The target is a DUF4258 domain-containing protein from Myxococcia, possibly a single domain of it: MDVTQPLKPPDARRLIGAILATGLVLLSDHAVKEMEKDDLDMGDALNVLRAGIVREPEWENGEWRYHVETPRMTFVIALESEATLVIVTAWRKKP

The starting binder is a nanobody (VHH) of 113 residues: QVQLQESGGGLVQPGGSLRLSCAASGTPISRNLMGWYRQAPGKERELVASINVGGLLMYAESVEGRFTISRDNVKNTLYLQMNSLKPEDTAMYYCRDEDSGSWGQGTQVTVSS

Structure prediction before any mutation:
């Protein structure tokens, strides 16, 4: 799977699942700060990435990014390789 | 009921290495989401590394490639191998059991030339 190209949501969903099973998750410095500000922990990240809805890819800051969402939270990721994803930012959704 | 005790901190020169240990009791760490956090004076506590039940490794980008989280299920001990240490790694390092929310008391790491 070529991660340098945007993946359709079903393909991104499948790759995220594979990475969570046997791969590596990185957190950008921004994601670490945003998660602390919104009281989000790694349990929240894993739950959202495992079960959240994956949106169409968006080109941001020179890379393809994927919003993964539940009704309460959004995690934005980049798929760095077939084995590595980076959490770029995250927040709790406002009512 | 869950108790966590960190050790292995100290003073080290830039480029040096340390291995932190977190001895756990009251829970088998093999079944928990476990993490290392750090807090420098005047800064917020931040995630450094985490390992889940299935062995998924998670790192802050700032430490990836330099730090390695691991565990020894027989000794019920969590580790953080820290290589290529930089002054910005200076902080109090804490072990956390994410499932119970328990924290250790911390171990100081100081990287100074």
């Amino acid at each position: 799977m070529d991660v340098t190209q945007p993946l359709k949501p079903p393909d991104a969903r499948r790759l995220i699942g594979a990475i969570l099973a046997t791969g590596l998750v990185l957190l950008s410095d921004h994601a670490v700060k945003e998660m602390e500000k919104d009281d989000l922990d790694m349990g929240d990240a894993l739950n959202v990435l495992r079960a959240g809805i994956v949106r169409e890819p968006e080109w941001e800051n020179g890379e393809w990014r994927y919003h993964v969402e539940t009704p309460r939270m959004t995690f934005v990721i980049a798929l760095e390789s077939e084995a590595t994803l980076v959490i770029v930012t995250a927040w709790r959704k406002k009512p | 009921q869950v108790q966590l005790q960190e050790s292995g901190g100290g003073l080290v020169q830039p480029g040096g290495s340390l291995r932190l240990s977190c001895a756990a009791s009251g829970t088998p760490i093999s079944r928990n989401l476990m993490g290392w956090y750090r807090q420098a004076p005047g800064k917020e506590r931040e995630l450094v590394a985490s390992i889940n039940v299935g062995g998924l490794l998670m790192y802050a980008e700032s430490v990836e490639g330099r730090f390695t989280i691991s565990r020894d299920n027989v000794k019920n001990t969590l580790y953080l191998q820290m290589n290529s240490l930089k002054p910005e790694d200076t902080a109090m390092y804490y072990c956390r059991d994410e499932d119970s929310g328990s924290w250790g008391q911390g171990t100081q790491v100081t990287v100074s030339s």

The target site combines strand residues Leu24 to Leu27 with helical residues including Leu20, Glu36, Met42 and Leu46. The binder's CDR2 runs alongside the strand: Leu57 forms backbone hydrogen bonds with target Val25, Tyr59 with Val25 and Leu27, and framework Glu61 with Leu27. Binder Leu33, Leu47, Leu56 and Met58 cover the neighbouring hydrophobic surface. Numbering is sequential along each chain and follows no antibody scheme.

Every structure and outcome described here is computed, not measured, so all statements about binding are predictions. Each design is made from, and compared with, the template: the best design up to that point.

## Design 1: CDR2 and position 96

With Leu56→Tyr, Leu57→Val, Tyr59→Gly and Arg96→Asn, the design ranks far worse than the starting template. No reliable binding arrangement emerges. In the template, Leu56 rests on target Leu20 and Val25, while residues 57 and 59 pair with the target strand. Valine and glycine can still form backbone hydrogen bonds, but glycine adds flexibility and removes the ring that covered target Leu24. That may contribute, although the substitutions cannot be separated.

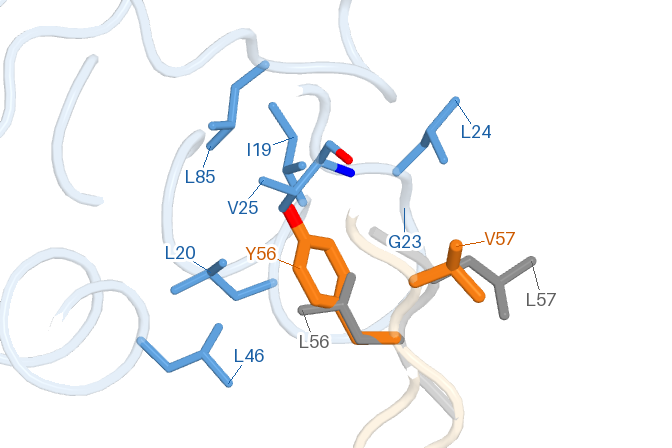
Leu56→Tyr and Leu57→Val, overlaid on the template's pose near target Leu20, Leu24 and Val25, with old side chains gray, new ones orange and target residues blue. These views use one predicted model apiece and draw its polar contacts as dashes; some don't hold up in repeat predictions, and the text doesn't count them.

## Design 2: CDR1 and CDR2

Combining Leu33→Phe, Asn52→Ser, Leu57→Val and Tyr59→Arg also ranks far worse. The strand pairing survives, and Arg59 lies against target Leu24 as the tyrosine did. Phe33 keeps target Met42 but exchanges Leu46 for Gly43, and binder Glu61 loses its packing on target Leu27. These modest changes do not readily explain so large a drop.

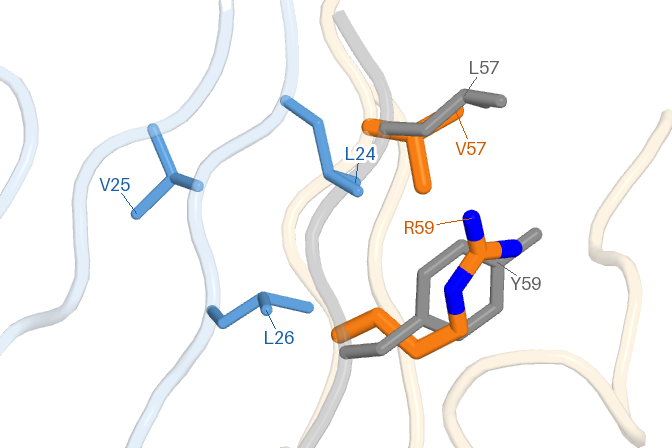
Tyr59→Arg and Leu57→Val beside target Leu24, Val25 and Leu26.

## Design 3: four CDR2 positions

Asn52→Val, Leu56→Phe, Leu57→Gly and Tyr59→Phe together rank far lower than the template. Val52 and Phe56 both gain packing on target Leu46, but binder Leu33 and Met58 lose it, and Glu61 no longer packs on target Leu27. The new side chains may therefore displace existing contacts instead of adding to them. Binder Glu44 also approaches the like-charged target Glu36.

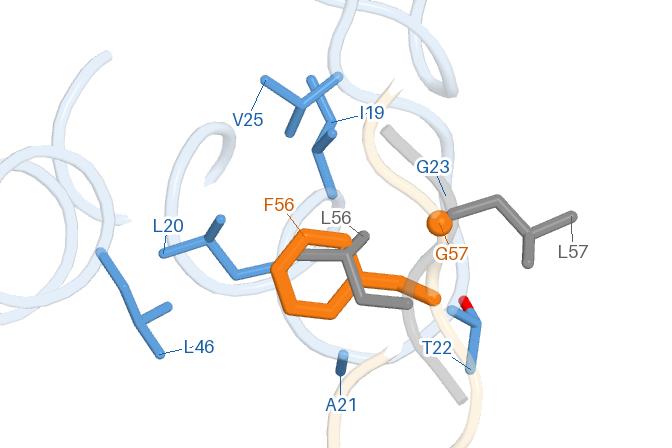
Leu56→Phe and Leu57→Gly near target Leu20, Val25 and Leu46.

## Design 4: positions 33, 56, 57 and 96

The design carrying Leu33→Val, Leu56→Ile, Leu57→Phe and Arg96→Asn ranks far worse. Its placement on the target is uncertain, so new contacts cannot be read. Valine is shorter than the leucine that reached target Met42 and Leu46, and might leave that surface poorly covered, but no single cause is established.

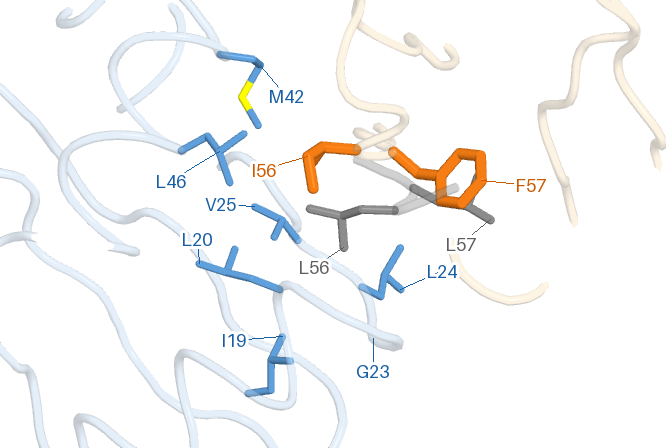
Leu56→Ile and Leu57→Phe near target Leu20, Leu24 and Val25.

## Design 5: positions 33, 52, 53 and 58

With Leu33→Phe, Asn52→Thr, Val53→Ala and Met58→Phe, the design ranks better and becomes the template. Phe33 retains the contacts with target Met42 and Leu46. Phe58 keeps target Val25 and Met42 while trading Leu46 for Leu27, and binder Glu98 now packs on Met42 too. Thr52 only grazes target Leu46, and Ala53 makes no stable contact.

Broad, rigid rings plausibly cover this hydrophobic patch more fully, even though binder Glu44 moves near target Glu36. The gain belongs to the set, however: Phe33 was also present in design 2, so it does not guarantee an improvement.

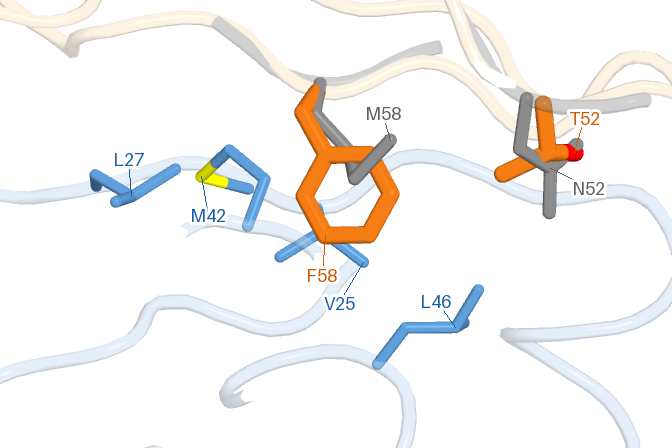
Met58→Phe and Asn52→Thr with target Val25, Leu27, Met42 and Leu46.

## Design 6: position 31

Arg31→Glu alone ranks higher still and is carried forward. Neither side chain holds a steady contact with the target, so direct contacts do not explain the gain. The charge reversal might act through longer-range electrostatics or the shape of CDR1. In this template's model, Phe33 also touches target Gly43, Thr52 packs on Leu46, and Leu56 rests on Leu20 without Val25.

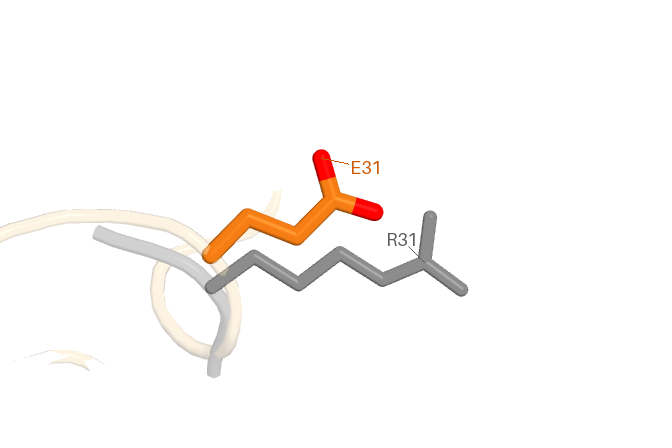
Arg31→Glu, with no target residue near enough to be shown.

## Design 7: positions 33, 50, 56 and 57

Phe33→Leu, Ser50→Glu, Leu56→Asp and Leu57→Ile give a design that ranks far lower. The model finds no dependable pose. Ser50 sat at the edge of target Met42 and Leu56 lay on Leu20, so the substitutions put carboxylates beside nonpolar groups. Shedding water there would be costly, which may compound the removal of the ring at 33.

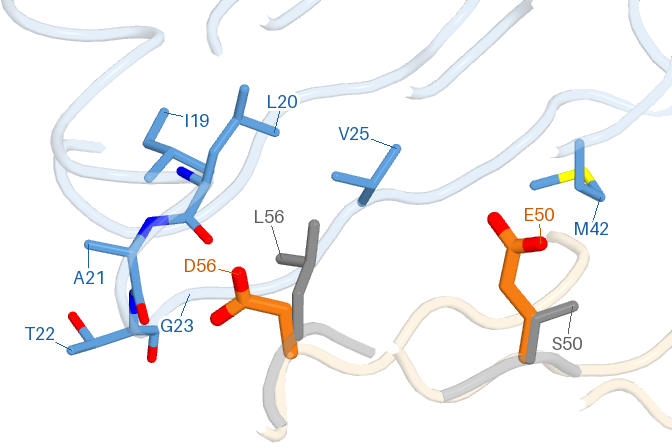
Leu56→Asp and Ser50→Glu, overlaid on the template's pose near target Leu20, Val25 and Met42.

## Design 8: positions 50, 56, 58 and 59

A far worse ranking follows from Ser50→Asn, Leu56→Asn, Phe58→Lys and Tyr59→Thr. Again the complex cannot be modelled with confidence. Lysine would bring a positive charge into the space that Phe58 fills between target Val25, Leu27 and Met42. This is a plausible liability, though the other polar replacements may share in the loss.

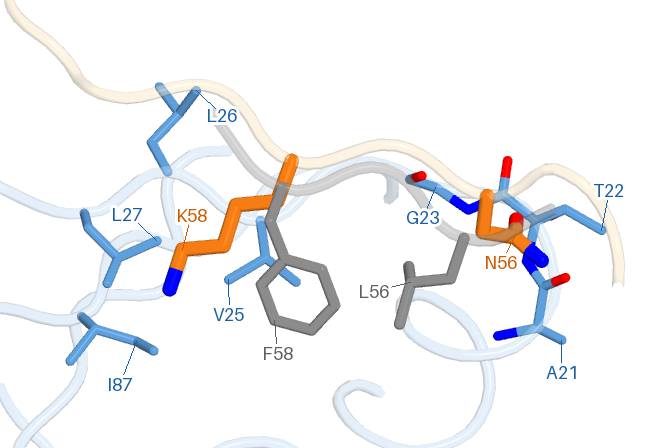
Phe58→Lys and Leu56→Asn, overlaid on the template's pose near target Gly23, Val25 and Leu27.

## Design 9: position 58

On its own, Phe58→Leu ranks far worse. Leucine still touches target Val25 and Met42 but does not reach Leu27. Binder Thr52 loses target Leu46 and Glu98 loses Met42, while Leu56 regains Val25. Because the replacement is itself hydrophobic, the result suggests that the ring's size and shape matter, both for spanning the patch and for seating nearby residues.

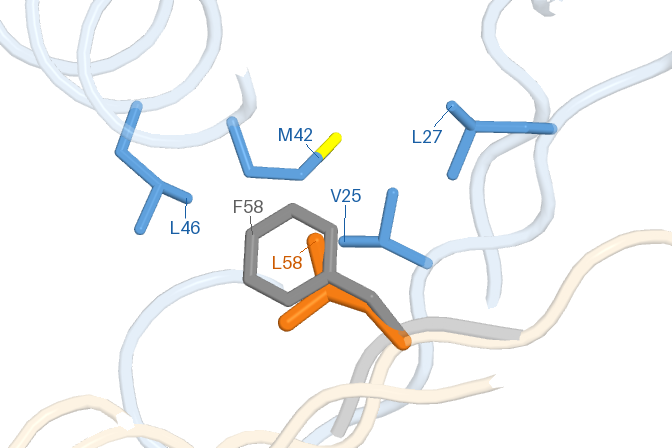
Phe58→Leu among target Val25, Leu27, Met42 and Leu46.

## Design 10: position 33

The single substitution Phe33→Asn ranks far below the template. The phenyl ring covered target Met42, Gly43 and Leu46, whereas asparagine makes no lasting contact, and binder Thr52 also leaves Leu46. Elsewhere, binder Arg45 gains a salt bridge with target Glu36, and Glu44 moves away from that acid. These favorable charge changes apparently cannot make up for the lost packing.

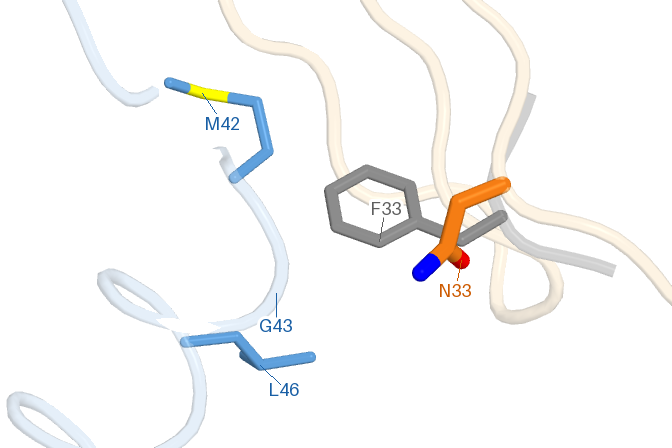
Phe33→Asn facing target Met42, Gly43 and Leu46.

## Design 11: position 33 again

Phe33→Asp likewise ranks far worse. Aspartate only brushes target Leu46, leaving Met42 and Gly43 without their partner at this position. Binder Phe58 picks up Leu46 as Thr52 loses it, and Leu56 reaches target Val25. Since the neutral amide and the acid both fare poorly, the missing nonpolar bulk is a likelier explanation than charge alone.

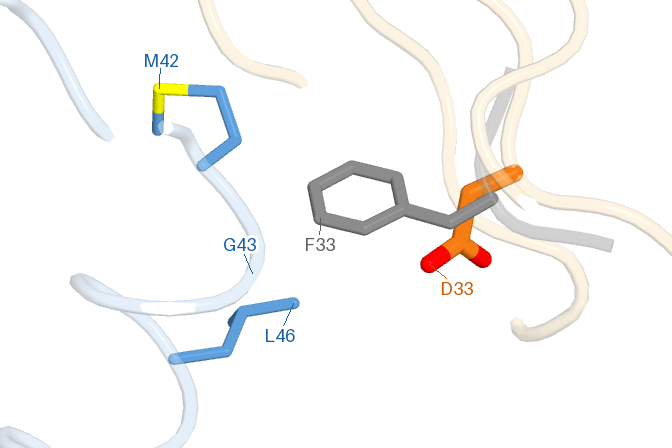
Phe33→Asp facing target Met42, Gly43 and Leu46.

## Design 12: positions 33 and 56 to 58

With Phe33→Arg, Leu56→Phe, Leu57→Gln and Phe58→Ile, the ranking is far lower. No convincing pose is obtained. Both rings around target Met42 are replaced, one by a charged chain and the other by a smaller branched one. The result agrees with the single substitutions at 33 and 58, and suggests that a ring at 56 is no substitute.

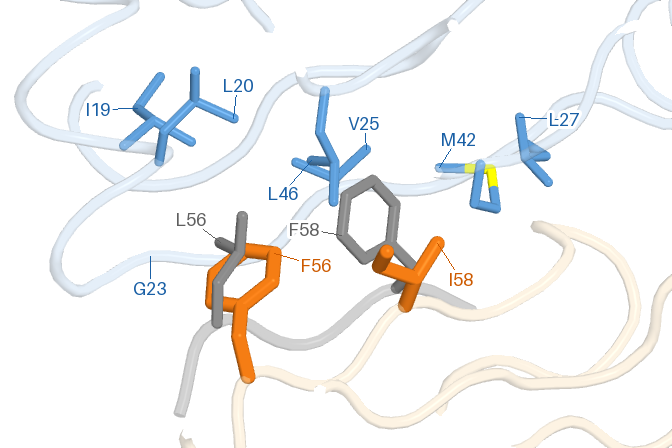
Phe58→Ile and Leu56→Phe near target Leu20, Val25, Leu27 and Met42.

## Design 13: position 57

Leu57→Phe ranks worse, though by less than the preceding losses. The backbone hydrogen bond with target Val25 persists, and the ring finds no packing partner. Binder Leu56 gains target Val25 and Arg96 forms a salt bridge with target Asp41, so the contacts do not account for the decline. Extra aromatic bulk appears to offer nothing where the interaction runs through the backbone.

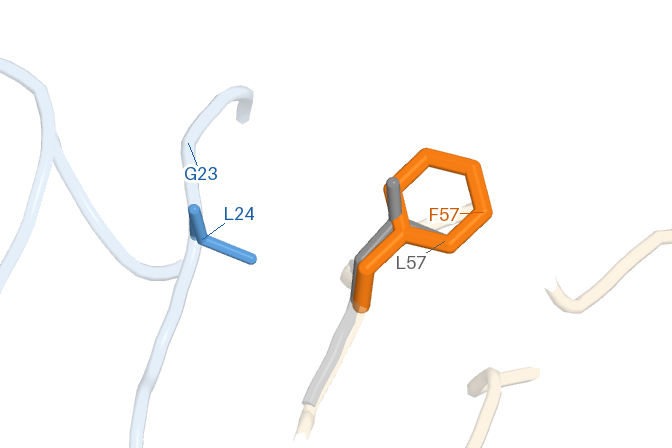
Leu57→Phe beside target Gly23 and Leu24.

## Design 14: positions 50, 52, 56 and 98

Together, Ser50→Gly, Thr52→Gln, Leu56→Ile and Glu98→Pro rank far worse. The binder has no well-defined position on the target. The substitutions affect the rim of the patch, where Thr52 met target Leu46, Leu56 met Leu20 and Glu98 met Met42. Glycine and proline could also alter the binder's backbone, but the cause remains unresolved.

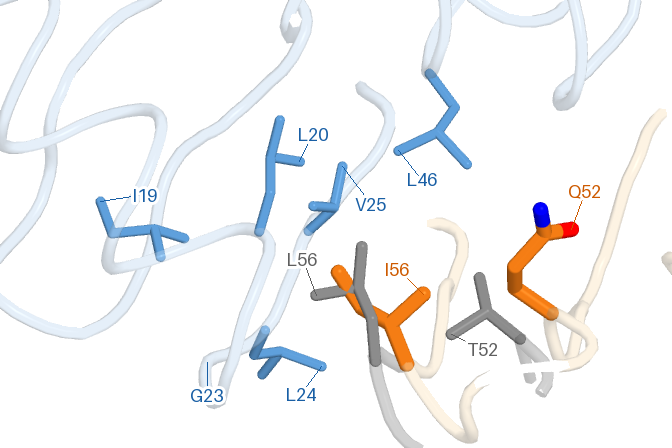
Leu56→Ile and Thr52→Gln near target Leu20, Val25 and Leu46.

## Design 15: positions 33, 56, 57 and 59

The combination of Phe33→Met, Leu56→Val, Leu57→Ile and Tyr59→Trp ranks far lower. Although every new side chain is hydrophobic, no trustworthy arrangement is predicted. Flexible methionine may cover target Met42 and Leu46 less well than the ring, and β-branching at 56 and 57 may alter how CDR2 meets the target strand. Nonpolar character alone seems insufficient.

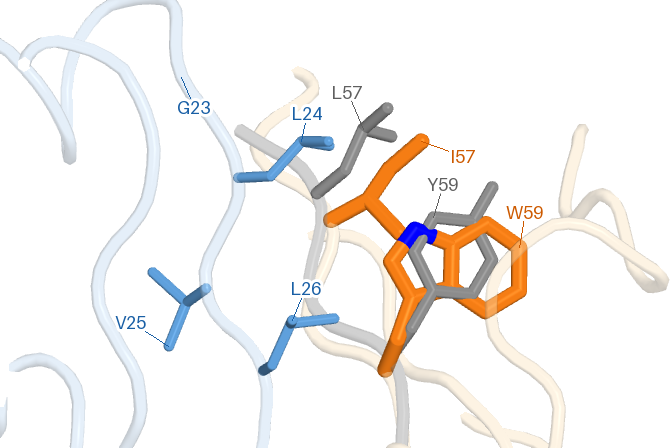
Tyr59→Trp and Leu57→Ile beside target Leu24, Val25 and Leu26.

## Design 16: positions 56, 59, 96 and 98

With Leu56→Gly, Tyr59→Lys, Arg96→Phe and Glu98→Asp, the design ranks about level with the template, which is retained. Gly56 replaces packing on target Leu20 with a backbone hydrogen bond to Ala21. Lys59 preserves the strand pairing and lies on target Leu24, presumably through its aliphatic stem. Phe96 has no stable contact, and Asp98 leaves target Met42 and sits near the like-charged Asp41.

Binder Tyr37 gains a hydrogen bond to the backbone of target Met42, and Leu47 reaches Met35. Against this, binder Glu46 nears target Glu36, Phe58 loses Met42, and Glu61 loses packing on Leu26 and Leu27. The changes appear to balance, so Leu56 and Tyr59 are replaceable in at least this combination.

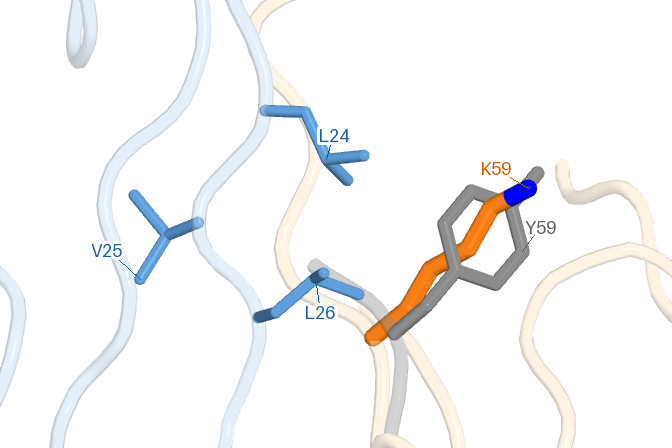
Tyr59→Lys beside target Leu24, Val25 and Leu26.

## The final design

Design 6 is the best overall, ranking far better than the start with a confidently predicted interface. It carries Arg31→Glu, Leu33→Phe, Asn52→Thr, Val53→Ala and Met58→Phe.

Its sequence is: QVQLQESGGGLVQPGGSLRLSCAASGTPISENFMGWYRQAPGKERELVASITAGGLLFYAESVEGRFTISRDNVKNTLYLQMNSLKPEDTAMYYCRDEDSGSWGQGTQVTVSS

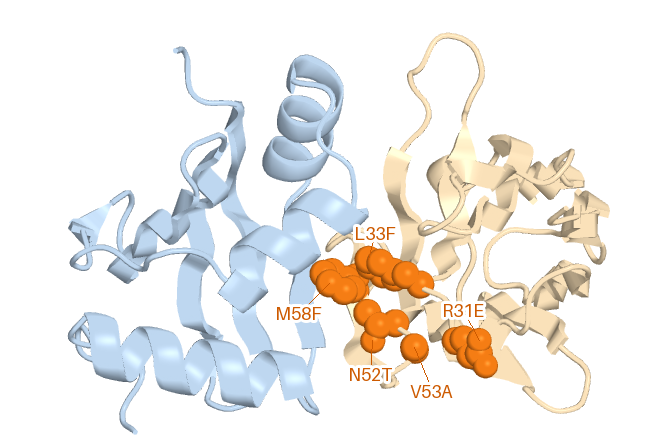
The whole final complex, with the target pale blue, the binder pale orange and side chains that differ from the start as orange spheres.

## What the target asks of a binder

The predictions favor a binder that pairs with the target's exposed strand and fills the adjacent hydrophobic patch. Binder residues 57, 59 and 61 supply backbone hydrogen bonds to target Val25 and Leu27. Phenylalanine is preferred at 33, over target Met42, Gly43 and Leu46, and at 58, across Val25, Leu27 and Met42. Binder Leu47 and Thr52 complete this packing, and Glu61 and Glu64 lie against target Leu26. Away from the contact surface, glutamate is favored over arginine at 31, for reasons that remain unclear.

The clearest choices to avoid are small polar residues at 33, leucine at 58 and, less severely, phenylalanine in place of Leu57. Charges facing the patch are also suspect, although they were mostly tested in combination. Positions 56 and 59 allow some latitude, seen in a design that keeps the strand pairing and both rings, whereas new salt bridges at the rim did not rescue the designs that gained them.